The surface covered by this binder is formed by a helix, a neighbouring β-strand and the loops around them, on an ACT domain-containing protein from Pseudomonadota. The binder is a 90-residue miniprotein.

Target sequence: MSSQEFSLLRLRVVADADPGVLARVLERFQNLNVLPRRVVAELGTTGMFHIQVDIATVPENTLTLIAAKLGQVPSIMNAYWHRT

Starting binder sequence: PDDERLVFEFELPADFKDSLFILEILVEALKAASEEEGPDRETFLKFLRKVLKLLMKFFKDNGFKFDFYFYDDDDDDDLEVEFEFRKLDD

In silico complex, binder last:
């Protein structure tokens, strides 16, 4: 039983600025029927794509799996999550 | 190339039963938009316009009303895109 506060989990992805990366990230949530609450995708002029996905209700081990799967994608340099 | 950042941000309506369908439409639009473009500022702006056009078409075809803002802040290097979802009764 958890007595944890209601807080968002946040997935962060750093990738090459391939627009298809955002689709790949969101597709993982779609495939698991997990609804992201908020998505921010930032592209710098140096070609780095930084993606942030906020999620309210997902098992932490599910989000760990998503991050691990994304880390296997060649254009993704880092994928991890943290509590907000 | 400058140190400017371009931001594409959206919120999905977590309390609507249609939100997973909206996510599906968004994923399809992003896939379609990404097929032709490389990674620079002008290409990303074309990508954003393409995504917005595809989203507008898909949402209209599926009974949602959408309002889109394409906002470029001259005092800030950020480019923001905002849109609003509303289910049509039609």
């Amino acid at each position: 039983m958890s007595s944890q506060e209601f807080s968002l989990l946040r997935l962060r992805v750093v990738a090459d600025a391939d627009p298809g990366v955002l689709a790949r990230v969101l597709e993982r949530f779609q495939n698991l029927n997990v609804l992201p609450r908020r998505v921010v995708a930032e592209l710098g002029t140096t070609g780095m794509f930084h993606i942030q996905v906020d999620i309210a209700t997902v098992p932490e081990n599910t989000l760990t799996l998503i991050a691990a799967k994304l880390g296997q994608v060649p254009s993704i340099m880092n994928a991890y999550w943290h509590r907000t | 190339p400058d140190d400017e950042r371009l931001v594409f941000e959206f919120e999905l309506p977590a309390d609507f039963k249609d939100s997973l369908f909206i996510l599906e439409i968004l994923v399809e639009a992003l896939k379609a938009a990404s097929e032709e473009e490389g990674p620079d500022r002008e290409t990303f702006l074309k990508f954003l316009r393409k995504v917005l056009k595809l989203l507008m078409k898909f949402f209209k075809d599926n009974g949602f009303k959408f309002d889109f803002y394409f906002y470029d802040d001259d005092d800030d290097d950020d480019l923001e895109v905002e849109f609003e979802f509303r289910k049509l009764d039609d």

All structures and outcomes described here are computational predictions, not experimental measurements.

In the starting model, the binder's first strand pairs with the target's strand, its L6, F8, F10 and L12 making backbone hydrogen bonds to target L43, A41, V39 and R37. The binder's first helix lies against the target's helix, while a loop and a second helix reach target A17, P19, L43 and F49. Each round makes substitutions in the binder and compares the result with the working design, the best one so far.

Round 1 makes F44M, and the variant ranks worse. In the binder's second helix, F44 rests against target L43 and F49, whereas with methionine the complex cannot be modelled reliably. Methionine is also hydrophobic, but it is flexible and lacks a flat ring, so the shape of phenylalanine probably matters here. The starting design stays.

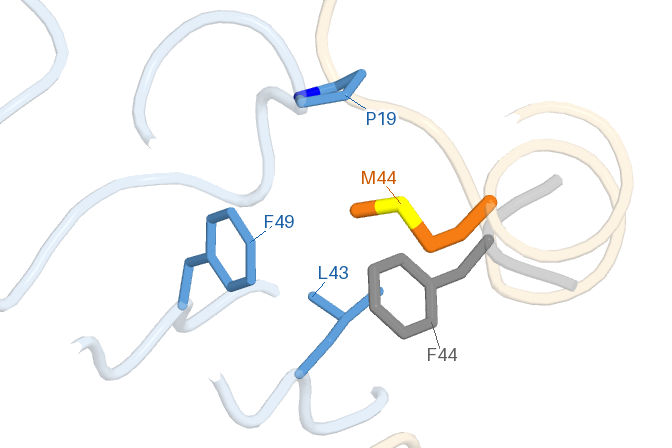
F44M beside target P19, L43 and F49, with the old side chain in gray, the new one in orange and target residues in blue. Here and below, any dashes link polar atoms that lie close in one sampled model; some don't hold up in repeat predictions, and the text doesn't count them.

With S19G in round 2, predicted affinity is higher. S19, in the first helix, lies against target L35, which glycine only grazes. Elsewhere, binder E9 gains packing against target R38. Removing a small polar group beside a leucine may ease the fit, although the contacts offer no clear explanation. S19G enters the working design.

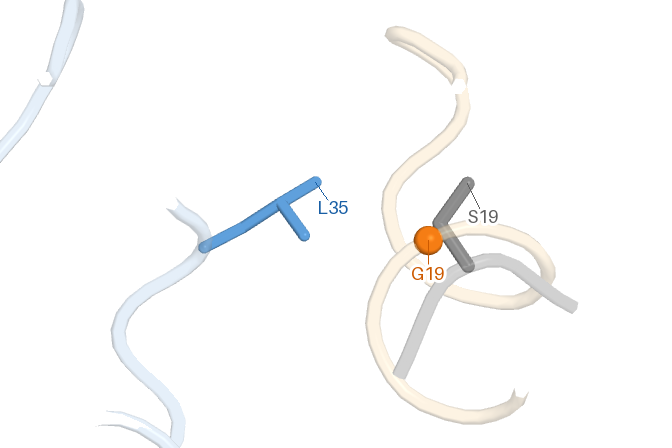
S19G next to target L35.

Round 3 combines L20R with F44V, and the variant is predicted to bind far worse. Binder L20 had contacted target N33 and L35, and F44 had covered target P19, L43 and F49. No dependable pose remains. A charge beside L35 or a smaller side chain at position 44 could each be responsible, and both are discarded.

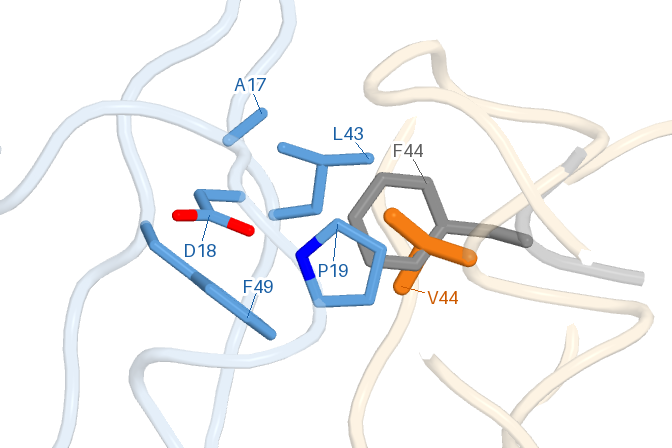
F44V with target A17, D18, P19, L43 and F49.

In round 4, L23F with F44V ranks worse. Binder L23, in the first helix, sits against target F29, Q30 and P36, and phenylalanine extends this to target L26 and L35. V44 keeps target L43 and reaches A17 but loses P19 and F49. Binder R5 and E9 also lose packing along the target's strand. Wider contact at one position does not ensure a better interface, and the pair is dropped.

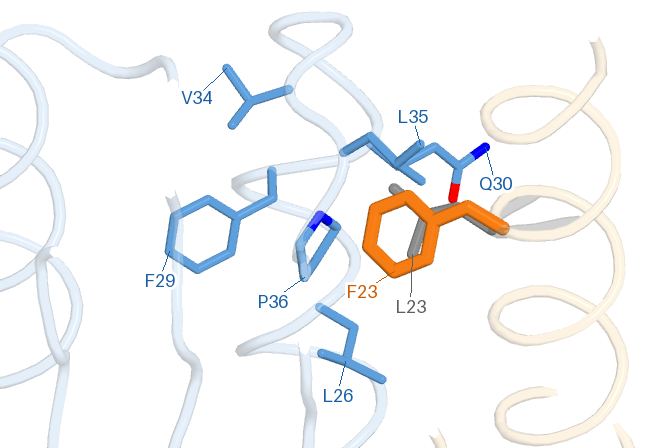
L23F among target L26, F29, Q30, L35 and P36.

The substitutions of round 5 are L6K and F47Y, and predicted affinity is much lower. Binder L6 had made a backbone hydrogen bond to target L43. K6 instead lies against target V40 and E42, close to the like charge of R38, and binder V7 now bonds to target A41, suggesting that the strand pairing has slipped. In the second helix, Y47 fails to hold the contact that F47 made with target P19. Neither change is kept.

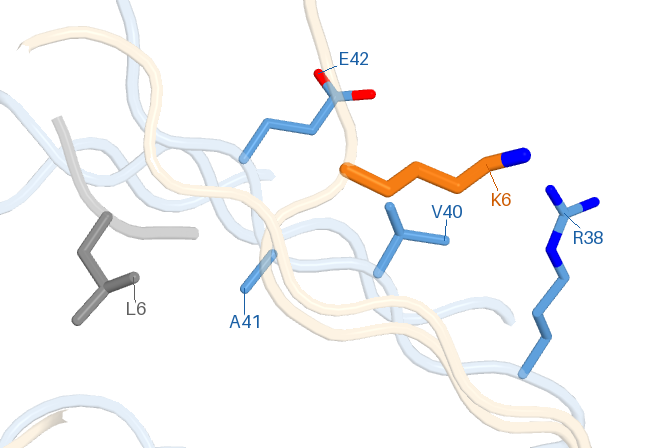
L6K near target R38, V40, A41 and E42, with the old binder laid onto the new pose.

Round 6 pairs F10I with F44V, and the variant is predicted to bind worse. On the binder's first strand, I10 preserves the backbone bond to target V39 but loses the ring's packing against target L22 and V39. V44 this time retains target P19, L43 and F49 and adds A17. The shorter reach of isoleucine is a plausible cause, though valine may contribute, and the working design stands.

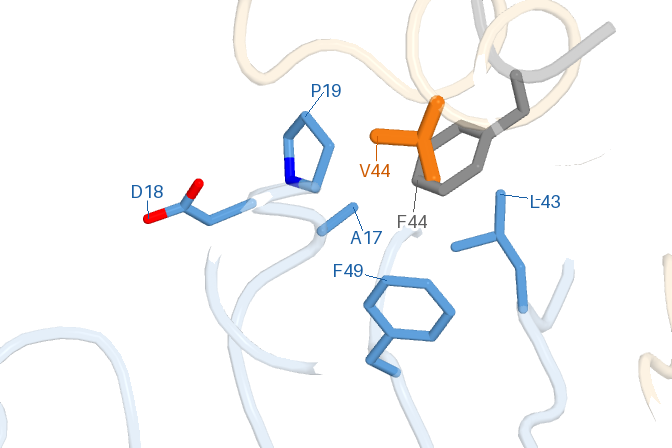
F44V near target A17, D18, P19, L43 and F49.

L23N, alone in round 7, ranks far worse. The leucine had fitted against target F29, Q30 and P36, and with asparagine the binder has no reliable placement. The two side chains are similar in size, so the likely problem is a polar amide on a largely nonpolar patch, where it would give up water without finding good hydrogen-bond partners. Leucine is retained.

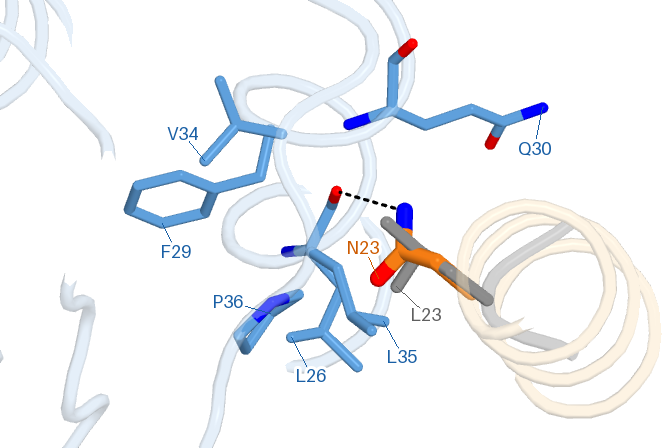
L23N facing target L26, F29, Q30 and P36.

Round 8 introduces L6F and L23I, for a much lower predicted affinity. The model gives no trustworthy arrangement to replace L6 pairing with target L43 and L23 resting on target F29, Q30 and P36. Both new residues are hydrophobic, which points to shape: phenylalanine is bulkier, and isoleucine branches close to the backbone. Their effects cannot be separated, and both are set aside.

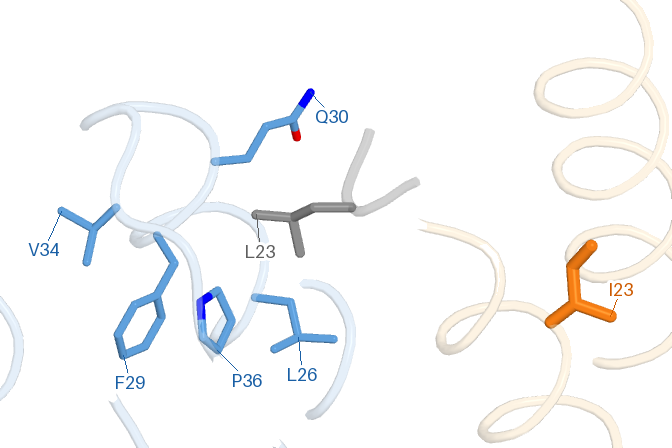
L23I by target L26, F29, Q30 and P36, with the variant laid onto the earlier design's pose.

In round 9, L12V is predicted to bind far worse. At the end of the paired strand, binder L12 bonds through its backbone to target R37 and lays its side chain on target L35 and P36. With valine, the docking becomes uncertain. Valine suits strands well, so the inference is that it is too short or wrongly branched for this spot. L12 stays.

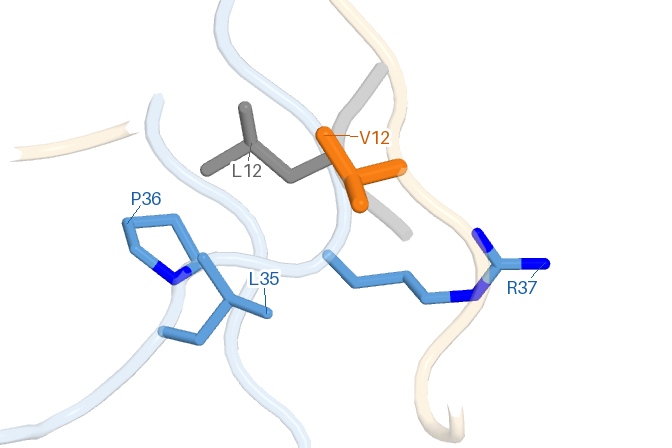
L12V beside target L35, P36 and R37.

Round 10 brings F8L and D15Q, and the variant ranks better. L8 keeps the backbone bond to target A41 without the side-chain packing that F8 made there. Loop position 15 only brushes target L35, before and after, and binder L12 loses its packing on target L35 and P36. These contacts do not account for the gain, which cannot be assigned to either substitution. Both join the working design.

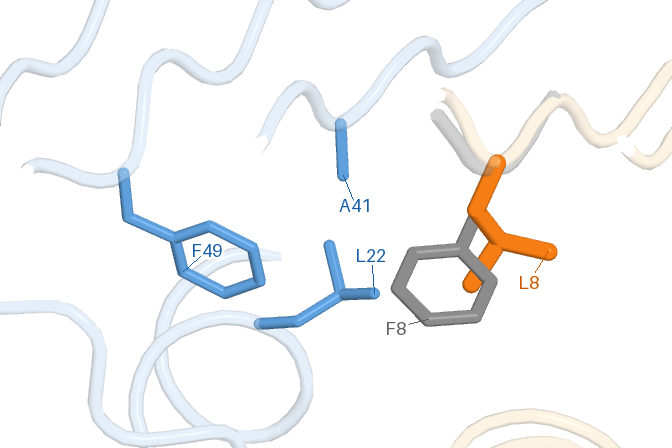
F8L with target L22, A41 and F49.

For L23F with V27T in round 11, predicted affinity is far lower. F23 again adds target L26 and L35 to its neighbours. One helical turn along, T27 touches target L26, E27 and Q30, just as valine did. However, binder L26 loses contact with target L26, and binder L30 with target A23. The larger ring may push the helices apart, or the threonine hydroxyl may be poorly suited between them. The pair is rejected.

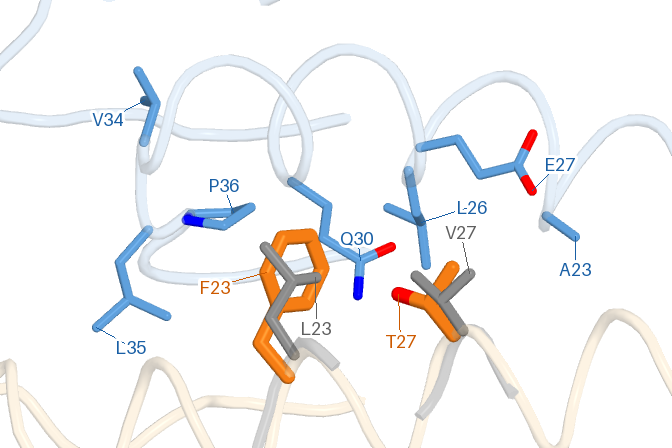
L23F and V27T against target A23, L26, E27, Q30, L35 and P36.

Round 12 makes E9H and L30D, and the variant ranks far worse, with no credible model of the complex. Binder E9 had formed a salt bridge with target R38, which histidine cannot reproduce. L30, in the first helix, had covered target L22 and A23, where aspartate would set a charge against nonpolar side chains. Either change could explain the result, and neither goes forward.

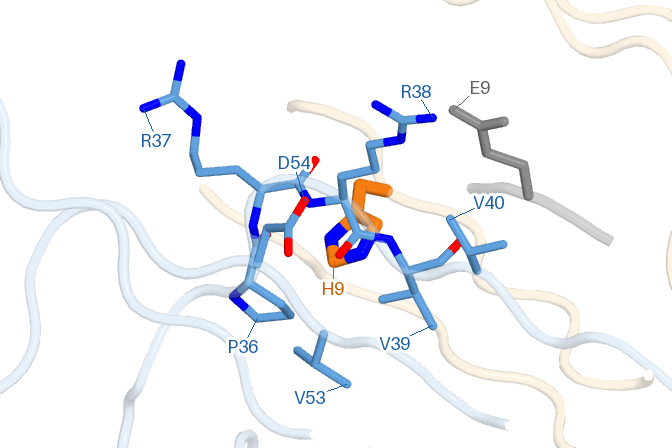
E9H near target R38, V39 and V40, with the variant laid onto the earlier design's pose.

V27T and G38P, in round 13, give a design predicted to bind much worse. T27 makes a hydrogen bond to target Q30 but no longer packs against target L26. In the binder's loop, G38 had skimmed target A17 and P19, and proline makes no lasting contact. Binder F44 and F47 also lose target F49 and P19, respectively, perhaps because proline restricts the loop leading into their helix. The new hydrogen bond does not rescue the pair, which is dropped.

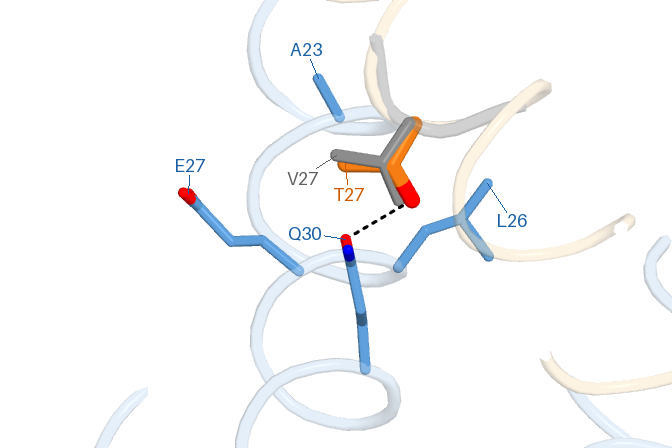
V27T with target A23, L26, E27 and Q30.

Round 14 combines L6A with F44V, and predicted affinity is far lower. The binder cannot be placed with confidence. Both positions had met target L43, L6 through its backbone and F44 through its ring, which also touched target F49. Shrinking both may leave this end of the interface poorly supported. The working design is unchanged.

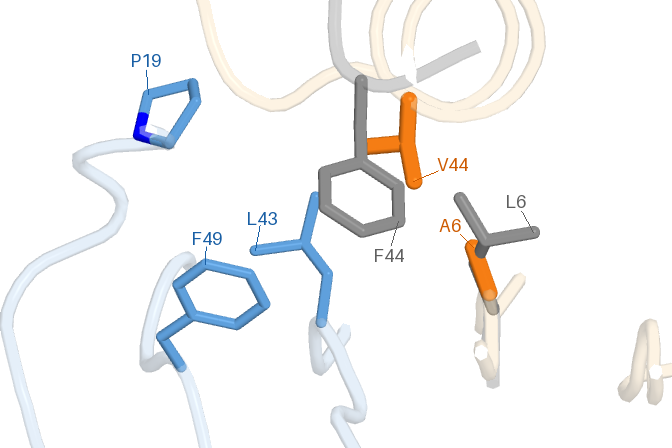
F44V and L6A, shown with target P19, L43 and F49.

In round 15, F10I with L45A ranks worse. As in round 6, I10 holds the backbone bond to target V39 but gives up packing on it. Binder L20 also loses target L35, while L12 regains L35 and P36. Position 45, in the second helix, has no persistent target contact in either form, so any effect there is probably indirect. The repeated result favors phenylalanine at position 10 without isolating it, and neither substitution is kept.

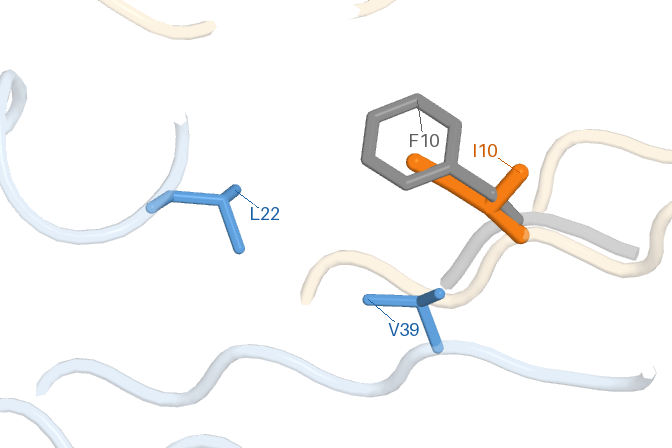
F10I beside target L22 and V39.

Round 16 makes Q15A and P39L, and predicted affinity is higher. Position 15 remains at the fringe of target L35. In the binder's loop, P39 had touched target A17, and leucine spreads over A17, D18, P19 and F49. Binder L12 recovers target L35 and P36, and binder F16 gains target N33. A longer nonpolar side chain filling space at position 39 is an attractive explanation, but A15 may share the credit. Both are carried forward.

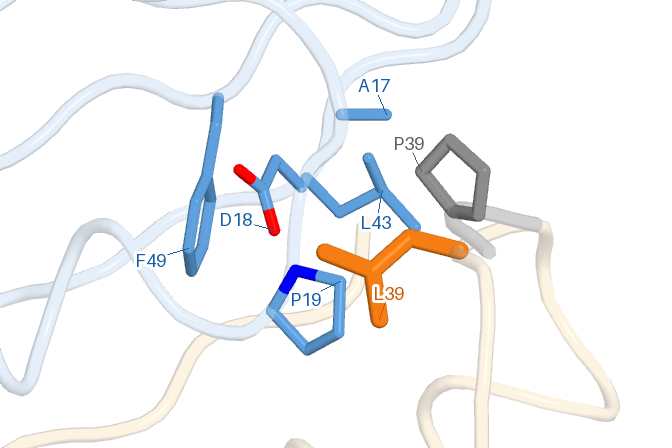
P39L among target A17, D18, P19, L43 and F49.

Round 17 applies L23F and F44V to this new background, and the variant is predicted to bind far worse. L23 had been seated on target L26, F29 and Q30, and F44 on target L43 and F49. The pair still gave a defined complex in round 4 but gives none here, a reminder that the effect of substitutions depends on the surrounding sequence. Both are discarded.

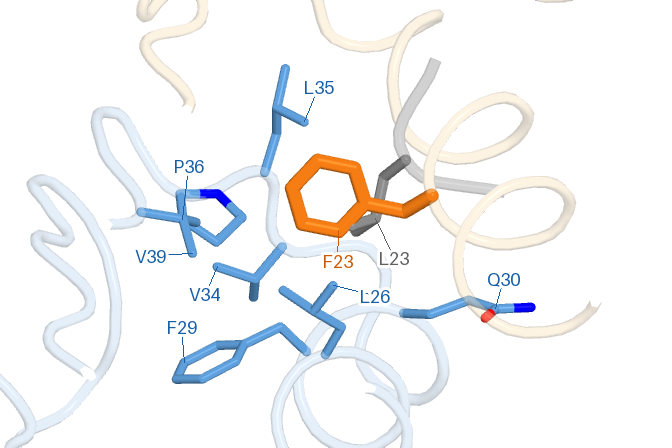
L23F with target L26, F29, Q30, L35 and P36.

With L6A and E24S in round 18, the design ranks far worse. The binder adopts a different pose. A6 has neither the backbone bond nor the packing that L6 made with target L43. Position 24, in the first helix, moves from the edge of target Q30 to lie against target L22 and A23. These new contacts most likely reflect the displacement and say little in favor of serine. The working design stands.

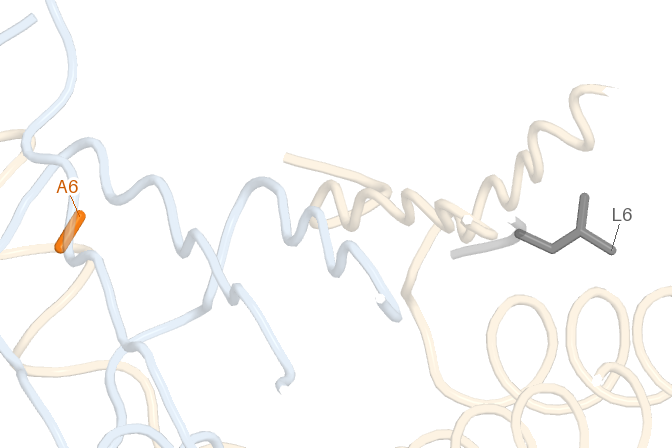
L6A, with the old binder laid onto the new pose and no target residue close enough to be drawn.

Round 19 pairs A15Q with F44V, and predicted affinity is much lower. A15 had hardly reached target L35, whereas F44 lay on target L43 and F49, and the variant has no well-defined pose. Glutamine was tolerated at position 15 in an earlier working design, so suspicion falls mainly on the loss of the ring. Neither substitution is adopted.

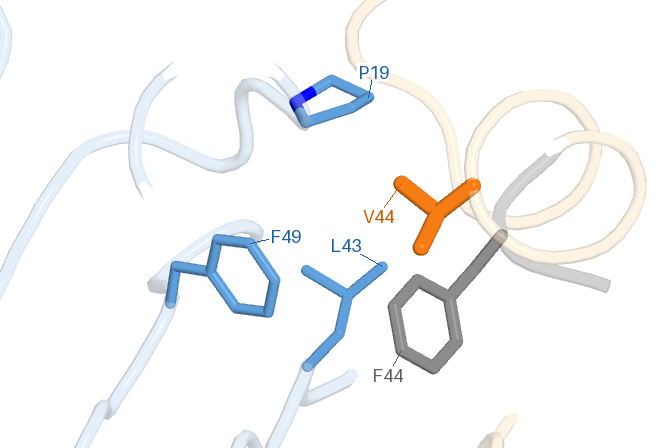
F44V next to target P19, L43 and F49.

The best design is the one from round 16. It differs from the start by F8L, D15A, S19G and P39L, ranks far better, and has a confidently predicted interface.

Final binder sequence: PDDERLVLEFELPAAFKDGLFILEILVEALKAASEEEGLDRETFLKFLRKVLKLLMKFFKDNGFKFDFYFYDDDDDDDLEVEFEFRKLDD

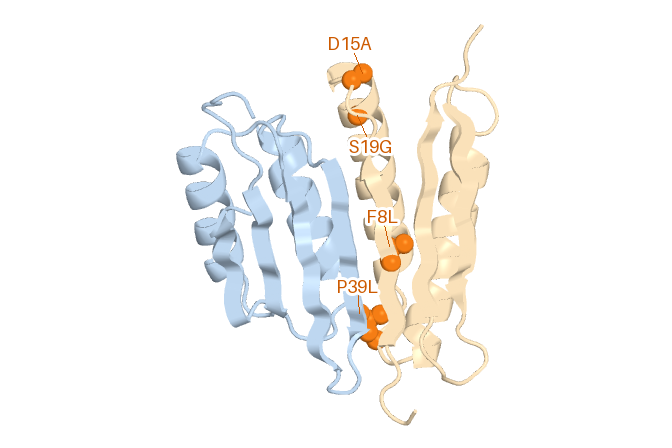
The final complex, with the target in pale blue, the binder in pale orange and the side chains that differ from the start as orange spheres.

For this target, the predictions favor a binder strand paired through positions 6, 8, 10 and 12 with target L43, A41, V39 and R37. The preferred side chains are leucine at 6 and 12 and phenylalanine at 10, while leucine serves at 8. Along the helix, they favor nonpolar L20, L23, V27 and L30 over the target surface running from L22 to L35, with glycine rather than serine at 19. Around target P19, L43 and F49, the best model places binder L39, F44 and F47. It also retains salt bridges from binder R5, E9 and K31 to target E42, R38 and E27, although their individual worth is untested.

The clearest changes to avoid, each tested alone, are a polar asparagine at 23, a shorter valine at 12 and methionine in place of the ring at 44. Combined substitutions also argue, less directly, against valine at 44, phenylalanine at 23, threonine at 27, proline at 38, charges at 20 or 30, and replacing L6 or F10. Throughout, the predictions favor nonpolar side chains of the right length and shape, since hydrophobicity or extra contact alone does not assure a better rank.